# Mutating a nanobody against a HAF family extracellular repeat protein

The target is a HAF family extracellular repeat protein from Paraburkholderia.

Target sequence: MKRANDARFPGDGGTYVFLVAILGPDSDAPVSAEAYSLGNDGQAAGTTFVNYEGQSWPVGAQWLNGALTSTLPPPNHTTFWGIKDGLVAVGSMTTNNYTTESAIVVDTGSVTDLSALVGPNSWAADVNDQGLVCGGSTNGEGFLYSVPANRLVTTVSTLNLAAACTL

Starting nanobody, numbered sequentially along the chain: QVQLQESGGGLVQAGGSLRLSCAASGSTSGIYRYGWYRQAPGKEREFVAGIYRGGPTFYADSVKGRFTISRDNDTVYLQMNSLKPEDTAVYYCAALTRDKGAIGGPRRYWGQGTQVTVSS

Structure prediction before any mutation:
Amino acid sequence: MKRANDARFPGDGGTYVFLVAILGPDSDAPVSAEAYSLGNDGQAAGTTFVNYEGQSWPVGAQWLNGALTSTLPPPNHTTFWGIKDGLVAVGSMTTNNYTTESAIVVDTGSVTDLSALVGPNSWAADVNDQGLVCGGSTNGEGFLYSVPANRLVTTVSTLNLAAACTL
Amino acid sequence: QVQLQESGGGLVQAGGSLRLSCAASGSTSGIYRYGWYRQAPGKEREFVAGIYRGGPTFYADSVKGRFTISRDNDTVYLQMNSLKPEDTAVYYCAALTRDKGAIGGPRRYWGQGTQVTVSS
Repeated sequence: MKRANDARFPGDGGTYVFLVAILGPDSDAPVSAEAYSLGNDGQAAGTTFVNYEGQSWPVGAQWLNGALTSTLPPPNHTTFWGIKDGLVAVGSMTTNNYTTESAIVVDTGSVTDLSALVGPNSWAADVNDQGLVCGGSTNGEGFLYSVPANRLVTTVSTLNLAAACTL
Repeated sequence: QVQLQESGGGLVQAGGSLRLSCAASGSTSGIYRYGWYRQAPGKEREFVAGIYRGGPTFYADSVKGRFTISRDNDTVYLQMNSLKPEDTAVYYCAALTRDKGAIGGPRRYWGQGTQVTVSS
């Protein structure tokens, strides 16, 4: 059962803007942030911005009950598209001088770049309660990857990826 | 489906300025990042500047302090000042969206490009 307060704004094809009283580690001020996935027990994941080298830098972020709990470090631009719990989140990382995306899985603080397994223009779209990750690539194939097994389970046609993401 | 149309390219003397525009149309509400990229002959396409829906901007080191990206609704601009011959390239607008028709993943759309030529 997922329990989280969120506000969803109409106007995009799959992006949810998550407006809560989001507090940074040492700040009362809300930060601009977008949550794209809700996980178990009030977990959320998406993108926030951190100050790095004098610029606002987009990084994958996780929240618990509206409080920021972690961010991926710069210098890569990262986004979470799916979350299982406070330990496992999945998404994409901008690579190759910001021209491509790589599918990533984060498990207990450890980042795995799946591009060597699934191709250089790839993304991880969601993860289920069993740690099964679904994603795709511009090569036209979807994939399933198991976090517990730490391996690619299969590849699927892009026509079947939606079904794979509901397992 | 997003369509992007660049304009504002042309020939300019070194030290001069140009302003590029990119008009987005179609299903634009899902766009969360716009970017400008460029490709010189014989080179790979490289990132120039980006702007996120929430407002934050980001620049390649080679253009920081000279180029400014901005957005007004579905139109994105690149103000290019102090242009150098090495800025000569085809400039492409790009949009990154989470398309409902795609499995929740990012989708990148490209314009056709506009030529910028900086003479010495």

Every structure here, and every gain, loss or neutral result, is a computational estimate rather than a measurement.

## 1. S29D, F58K, G105D

S29D in CDR1, F58K in CDR2 and G105D in CDR3 sharply reduce predicted binding relative to the starting nanobody, which remains the reference. Binder Phe58 originally lies against target His77 and Tyr98, while the other two positions only graze the target. Trading that ring for a charge is a plausible cause, but the mutant cannot be placed reliably and no mutation is isolated.

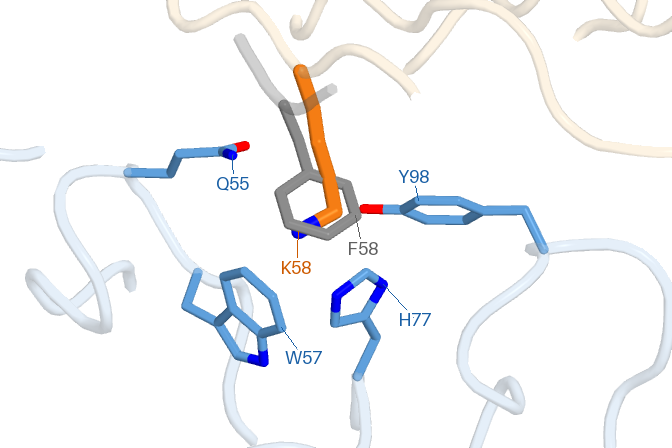
F58K, with the old side chain in gray, the new in orange, and target Gln55, Trp57, His77 and Tyr98 in blue. Only one of the repeated predictions is pictured each time, with dashes for its possible hydrogen bonds; some don't hold up in repeat predictions, and the text doesn't count them.

## 2. Y52V, G54N, P56L

With Y52V, G54N and P56L in CDR2, predicted binding is essentially unchanged, and the reference stays. Binder Val52 keeps target Phe49 but loses the tyrosine's contact with Pro58 and hydrogen bond to His77. In a shifted pose, binder Asn54 hydrogen-bonds to target Ser32, and Leu56 rests against the same serine. These changes may offset each other.

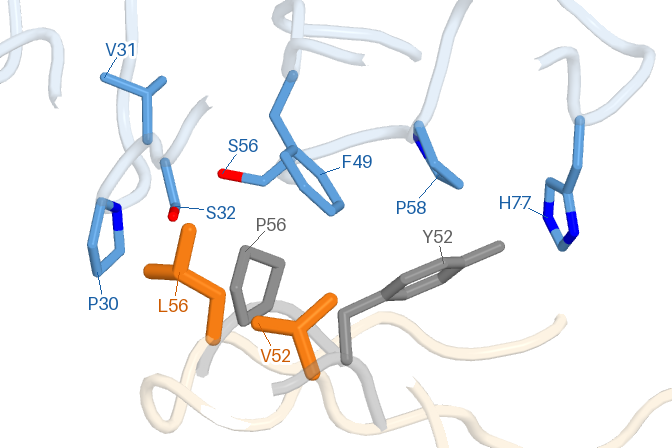
P56L and Y52V near target Ser32, Phe49, Pro58 and His77.

## 3. S29H, P56E

Pairing S29H with P56E leaves predicted binding about level, so neither is kept. Binder His29 finds no lasting partner. Glu56 retains the proline's contact with target Phe49 but loses target Ser56, suggesting that the latter contact matters little.

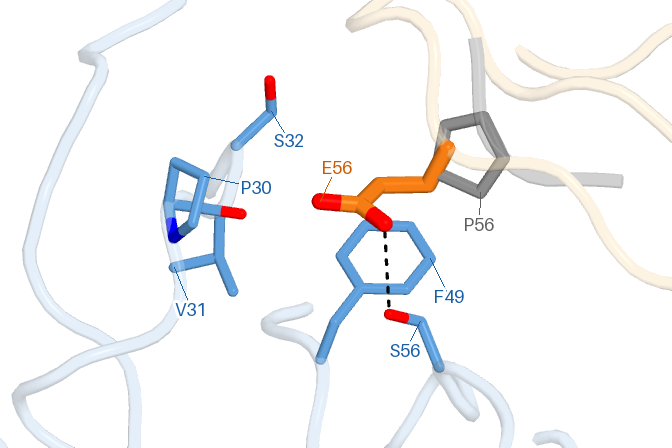
P56E beside target Ser32, Phe49 and Ser56.

## 4. P56Q, P106R

P56Q in CDR2 and P106R in CDR3 bring no clear predicted gain or loss, and the reference holds. Binder Gln56 still meets target Phe49, while Arg106 keeps target Trp81 and Trp123 and adds Ala125. The pose moves and binder Arg33 loses its salt bridge to target Glu101, perhaps cancelling any benefit.

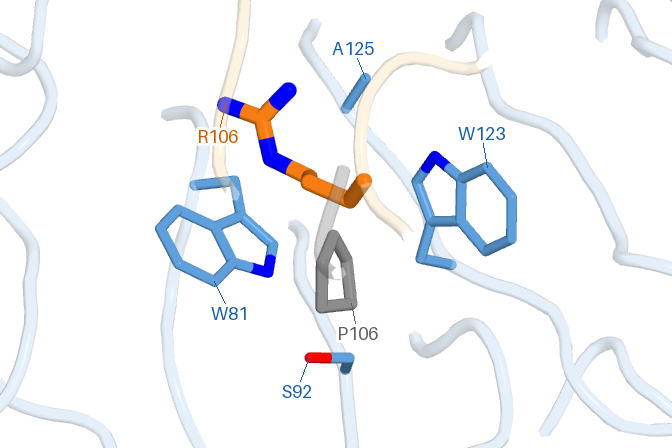
P106R among target Trp81, Ser92, Trp123 and Ala125.

## 5. G54S, R98F

G54S in CDR2 and R98F in CDR3 improve predicted binding, and this mutant becomes the reference. Where glycine only brushes target Ser32, binder Ser54 hydrogen-bonds to target Glu34 through both hydroxyl and backbone. Binder Phe98 gives up arginine's bond to the target Tyr36 backbone and sits against target Tyr16 and Trp81, aromatic surroundings that suit a ring.

As the pose shifts, binder Lys100 gains a salt bridge to target Asp126, while binder Arg33 and Arg53 lose theirs. Either mutation could drive the gain.

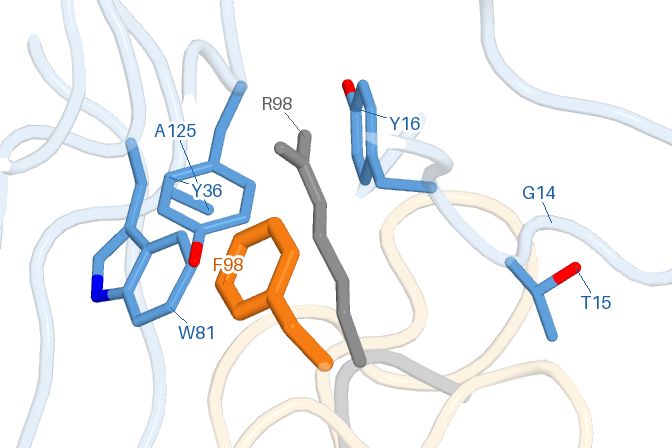
R98F with target Tyr16, Tyr36, Trp81 and Ala125.

## 6. P106M

P106M alone gives a predicted gain and is carried forward. In the reference, this CDR3 proline contacts only target Trp123, whereas methionine also reaches Trp81 and Glu101. Its longer, flexible, nonpolar chain probably fills the space by the tryptophans better. Binder Arg33 also recovers its salt bridge to target Glu101.

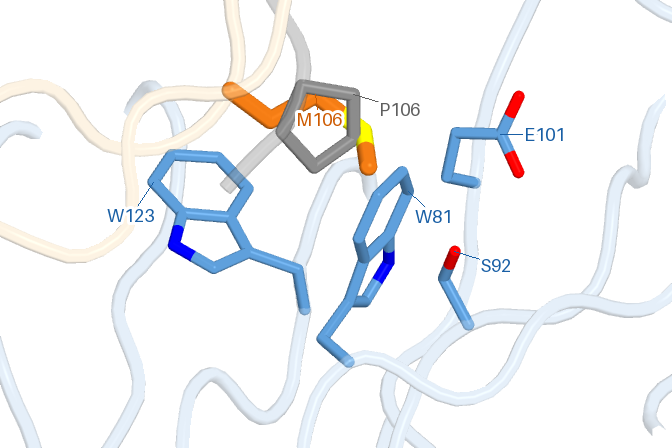
P106M among target Trp81, Ser92, Glu101 and Trp123.

## 7. L96Y, R108N

The CDR3 mutations L96Y and R108N reduce predicted binding and are dropped. Binder Arg108 touches target Thr99, bonds to the target Tyr98 backbone and pairs with Glu101; the shorter asparagine does none of this. Binder Tyr96, replacing a marginally involved leucine, makes no stable contact. Disengaging position 108 is the likelier cause, though it is not tested separately.

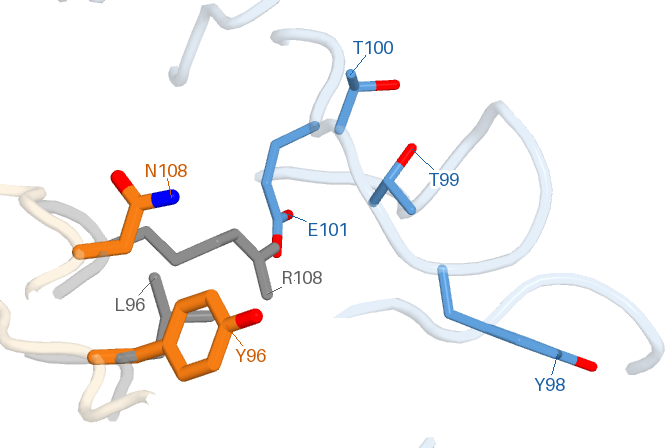
R108N and L96Y near target Tyr98, Thr99 and Glu101.

## 8. Y59R, F98L

Y59R in CDR2 with F98L in CDR3 produces a predicted loss, leaving the reference in place. Binder position 59 keeps its backbone hydrogen bond to target Gln55. Leu98 still meets target Trp81 and Trp123 but misses Ala125, which phenylalanine reaches. A broad ring may fit better here, although the new charge at 59 could also contribute.

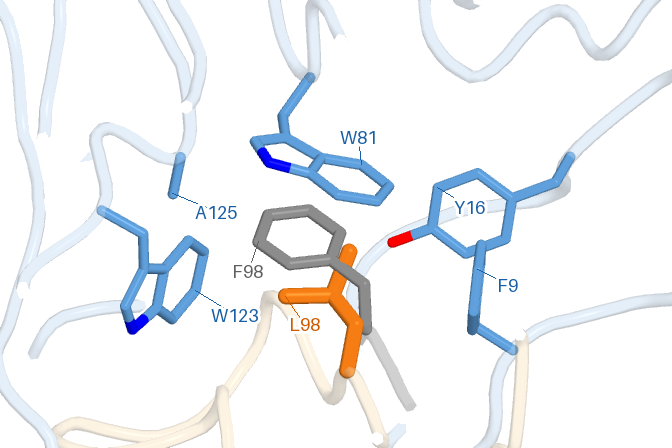
F98L with target Tyr16, Trp81, Trp123 and Ala125.

## 9. I31F, P56S, I103T

After I31F, P56S and I103T, one in each CDR, predicted binding is about the same, and none is retained. Binder position 31 stays unengaged, Ser56 keeps target Phe49 but loses Ser32, and Thr103 releases target Thr158 and Leu159. The shifted pose breaks the bonds from binder Ser54 to target Glu34, while new ones to target Thr79 and His77 may compensate.

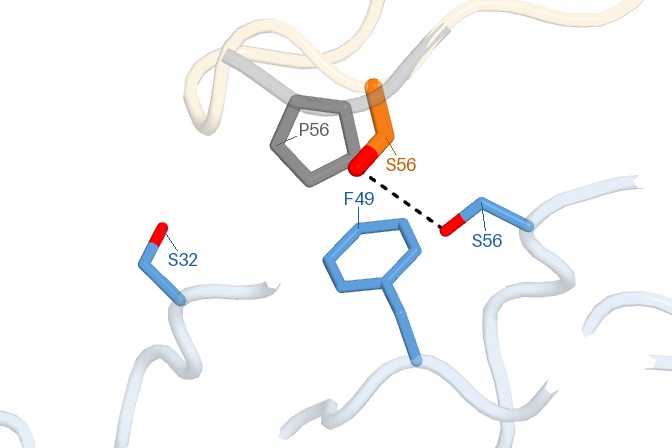
P56S beside target Ser32, Phe49 and Ser56.

## 10. G104R

G104R in CDR3 has no appreciable effect on predicted binding, so the reference stands. Like glycine, the arginine only skims target Trp123. In this pose its charge has no partner, which probably explains the neutral result.

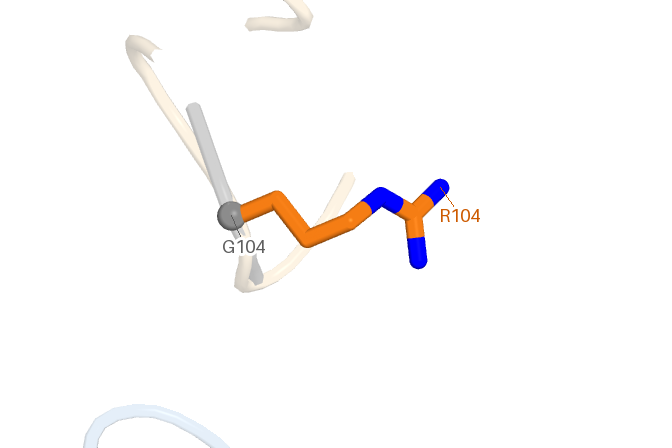
G104R, with no target residue near enough to draw.

## 11. I31Q, Y59T

With I31Q in CDR1 and Y59T in CDR2, predicted binding is improved, and both enter the reference. Local contacts do not explain this: binder position 31 still has no steady partner, and Thr59 makes the same backbone bond to target Gln55. The effect may be indirect, since binder Tyr32 now settles against target Tyr36 and Thr79 and hydrogen-bonds to the latter.

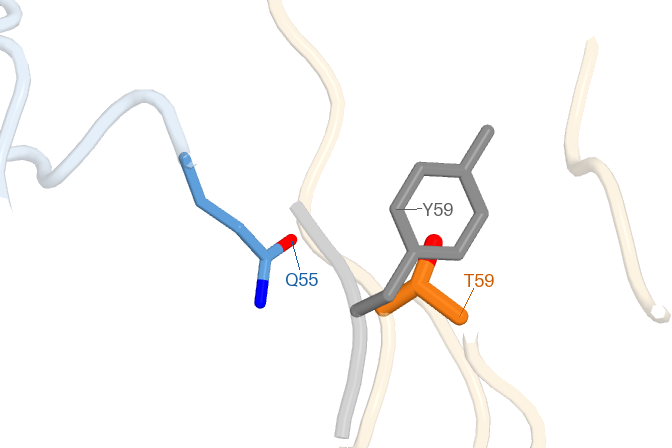
Y59T next to target Gln55.

## 12. S54T, F98L

S54T and F98L cause a large predicted loss and are discarded. Binder Thr54 still touches target Glu34 but loses serine's hydrogen bonds to it, perhaps because the added methyl disturbs their geometry. Binder Leu98 keeps target Trp81 but loses Trp123 and Ala125. Both mutants containing F98L fare poorly, which casts suspicion on leucine without isolating it.

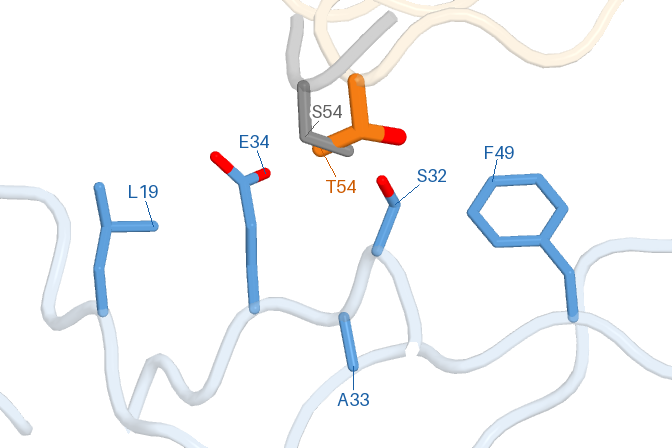
S54T near target Leu19, Ser32, Glu34 and Phe49.

## 13. M106P

The reversion M106P greatly reduces predicted binding, so methionine stays. Proline contacts target Trp81 and Trp123 but falls short of Glu101. Binder Tyr32 and Tyr52 also lose their hydrogen bonds to target Thr79 and His77. Together with mutant 6, this singles out methionine as beneficial, probably through its reach and its influence on how neighboring loops sit.

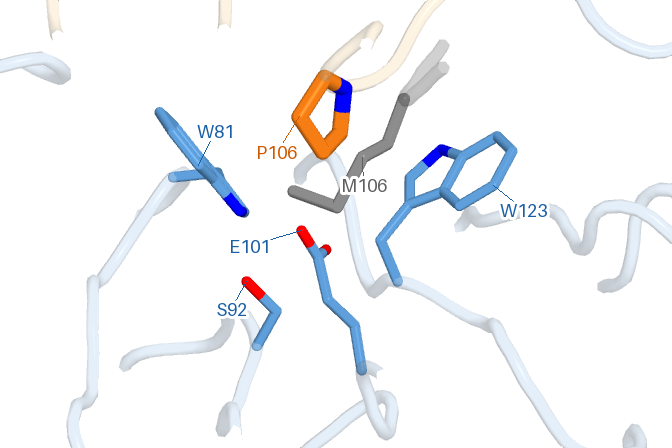
M106P among target Trp81, Ser92, Glu101 and Trp123.

## 14. I103T

I103T by itself leaves predicted binding effectively unchanged and is not adopted. The smaller, more polar threonine loses isoleucine's contact with target Thr158, which suggests that this CDR3 contact contributes little.

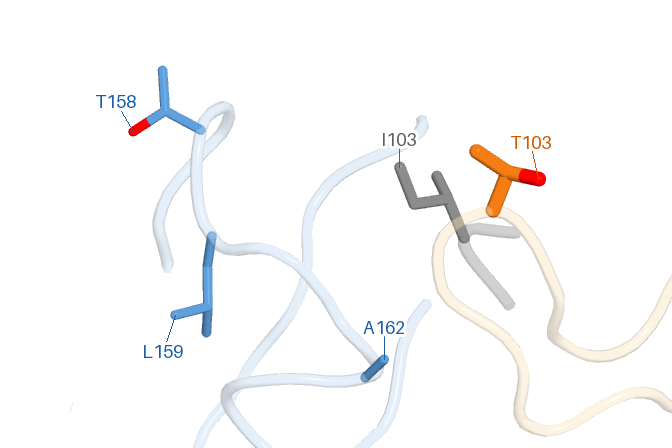
I103T near target Thr158, Leu159 and Ala162.

## 15. I103T, G104R, R108L

Combining I103T, G104R and R108L in CDR3 yields a predicted gain and a new reference. Unlike the loosely involved glycine, binder Arg104 forms a salt bridge with target Asp126, bonds through its backbone to target Trp123 and lies along the target's helical Leu161, Ala162 and Cys165. Binder Thr103 only grazes that helix.

Binder Leu108 keeps target Thr99 while surrendering arginine's hydrogen bonds and salt bridge. Since I103T and G104R are each neutral alone, the latter on an earlier reference, the combination may let the loop settle differently. R108L is not tested alone.

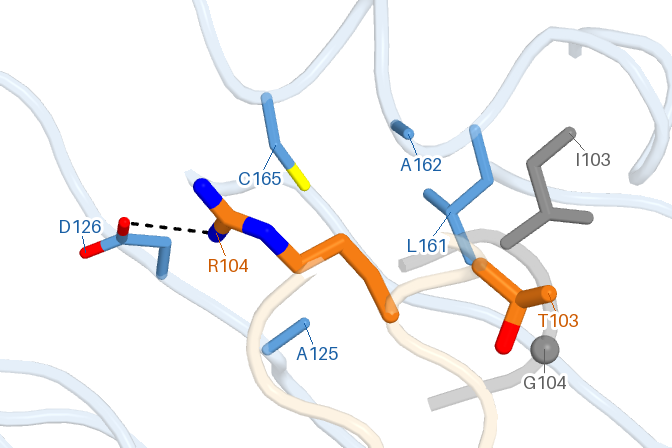
G104R and I103T, with the old binder overlaid on the new pose, near target Asp126, Leu161, Ala162 and Cys165.

## 16. P56V

P56V in CDR2 reduces predicted binding, and proline is retained. Valine holds target Phe49 but loses Ser32, and binder Ser54 loses its backbone bond to target Glu34. Proline may help shape this loop in the current reference. However, mutant 9 tolerates similar losses, so the contacts do not fully explain the result.

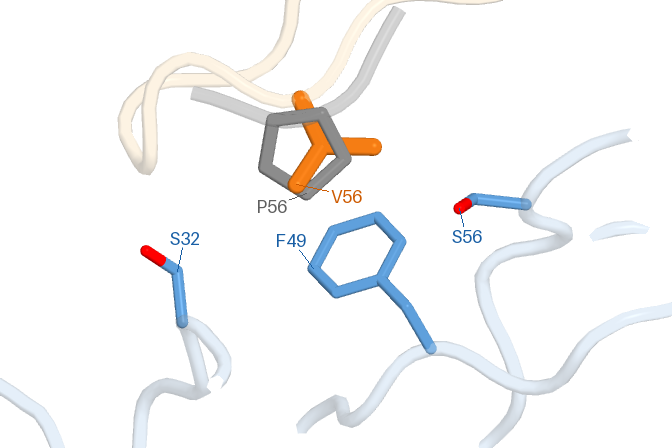
P56V beside target Ser32, Phe49 and Ser56.

## 17. F98G, G101K

F98G with G101K in CDR3 brings a steep predicted loss, and the reference holds. Binder Phe98 covers target Trp81, Trp123 and Ala125, whereas glycine scarcely reaches Trp81. Binder Lys101 remains peripheral, like the glycine it replaces. Uncovering the aromatic patch is the most plausible cause, though the lysine may share responsibility.

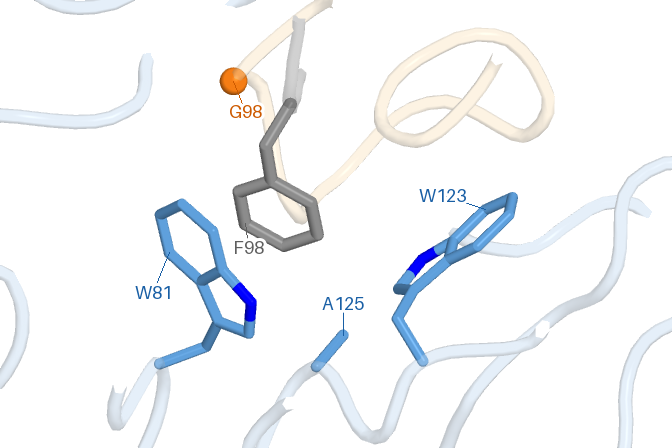
F98G with target Trp81, Trp123 and Ala125.

## 18. R53G, S54R

With R53G and S54R in CDR2, predicted binding is strongly reduced, and neither is kept. Binder Gly53 loses arginine's contact with target Val17. Arg54 forms a salt bridge with target Glu34 in place of serine's hydrogen bonds, while binder Lys100 loses its bridge to target Asp126. The new charge pair apparently cannot make up for these losses, and glycine may also loosen the loop.

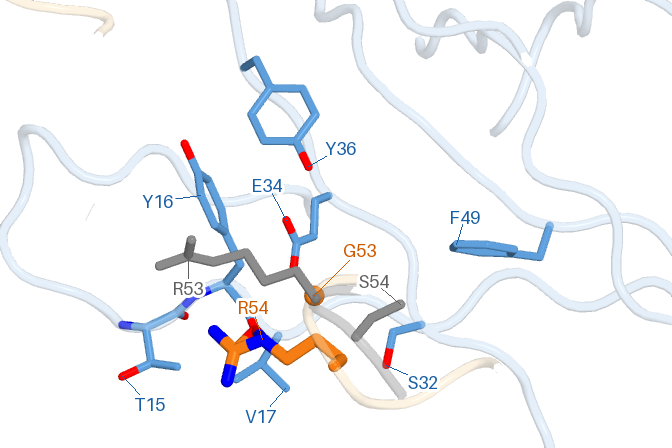
S54R and R53G near target Val17, Ser32, Glu34 and Tyr36.

## The resulting design

The best design is mutant 15, whose predicted binding is greatly improved over the start and whose interface is modelled with confidence. It carries I31Q, G54S, Y59T, R98F, I103T, G104R, P106M and R108L.

Final sequence: QVQLQESGGGLVQAGGSLRLSCAASGSTSGQYRYGWYRQAPGKEREFVAGIYRSGPTFTADSVKGRFTISRDNDTVYLQMNSLKPEDTAVYYCAALTFDKGATRGMRLYWGQGTQVTVSS

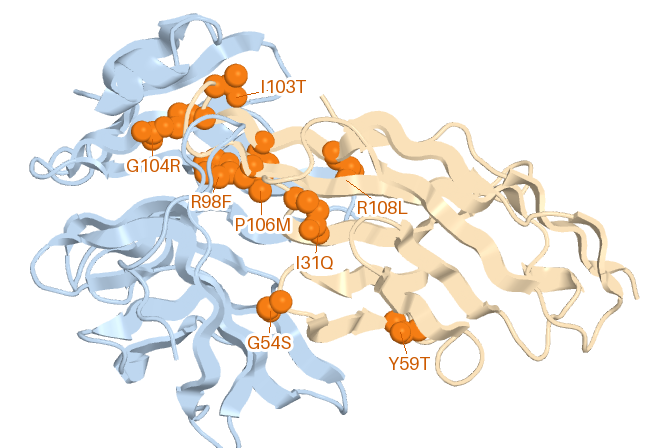
The final complex, with the target in pale blue, the binder in pale orange and side chains that differ from the start as orange spheres.

## What this target wants from a binder

The predictions favor nonpolar CDR3 side chains over target Trp81 and Trp123: methionine at binder position 106, the best-isolated preference, and phenylalanine at 98. Beside them, positively charged binder Lys100 and Arg104 pair with target Asp126, although Arg104 engages only in the designs that also carry Thr103 and Leu108.

In CDR2, they favor a small hydrogen-bonding serine at 54, facing target Glu34, and proline at 56, against target Ser32 and Phe49. Binder aromatics supply much of the remaining modelled interface: Tyr32 by target Thr79 and Trp81, Tyr52 by target Phe49 and His77, and Tyr37, Phe47 and Phe58 around target Tyr98.

The predictions argue directly against proline at binder position 106 and valine at 56. Combined mutations also caution against shrinking 98, enlarging Ser54, putting lysine at 58 or leaving 108 without a contact. Salt bridges alone are a poor guide, since several mutants gain them while predicted binding falls.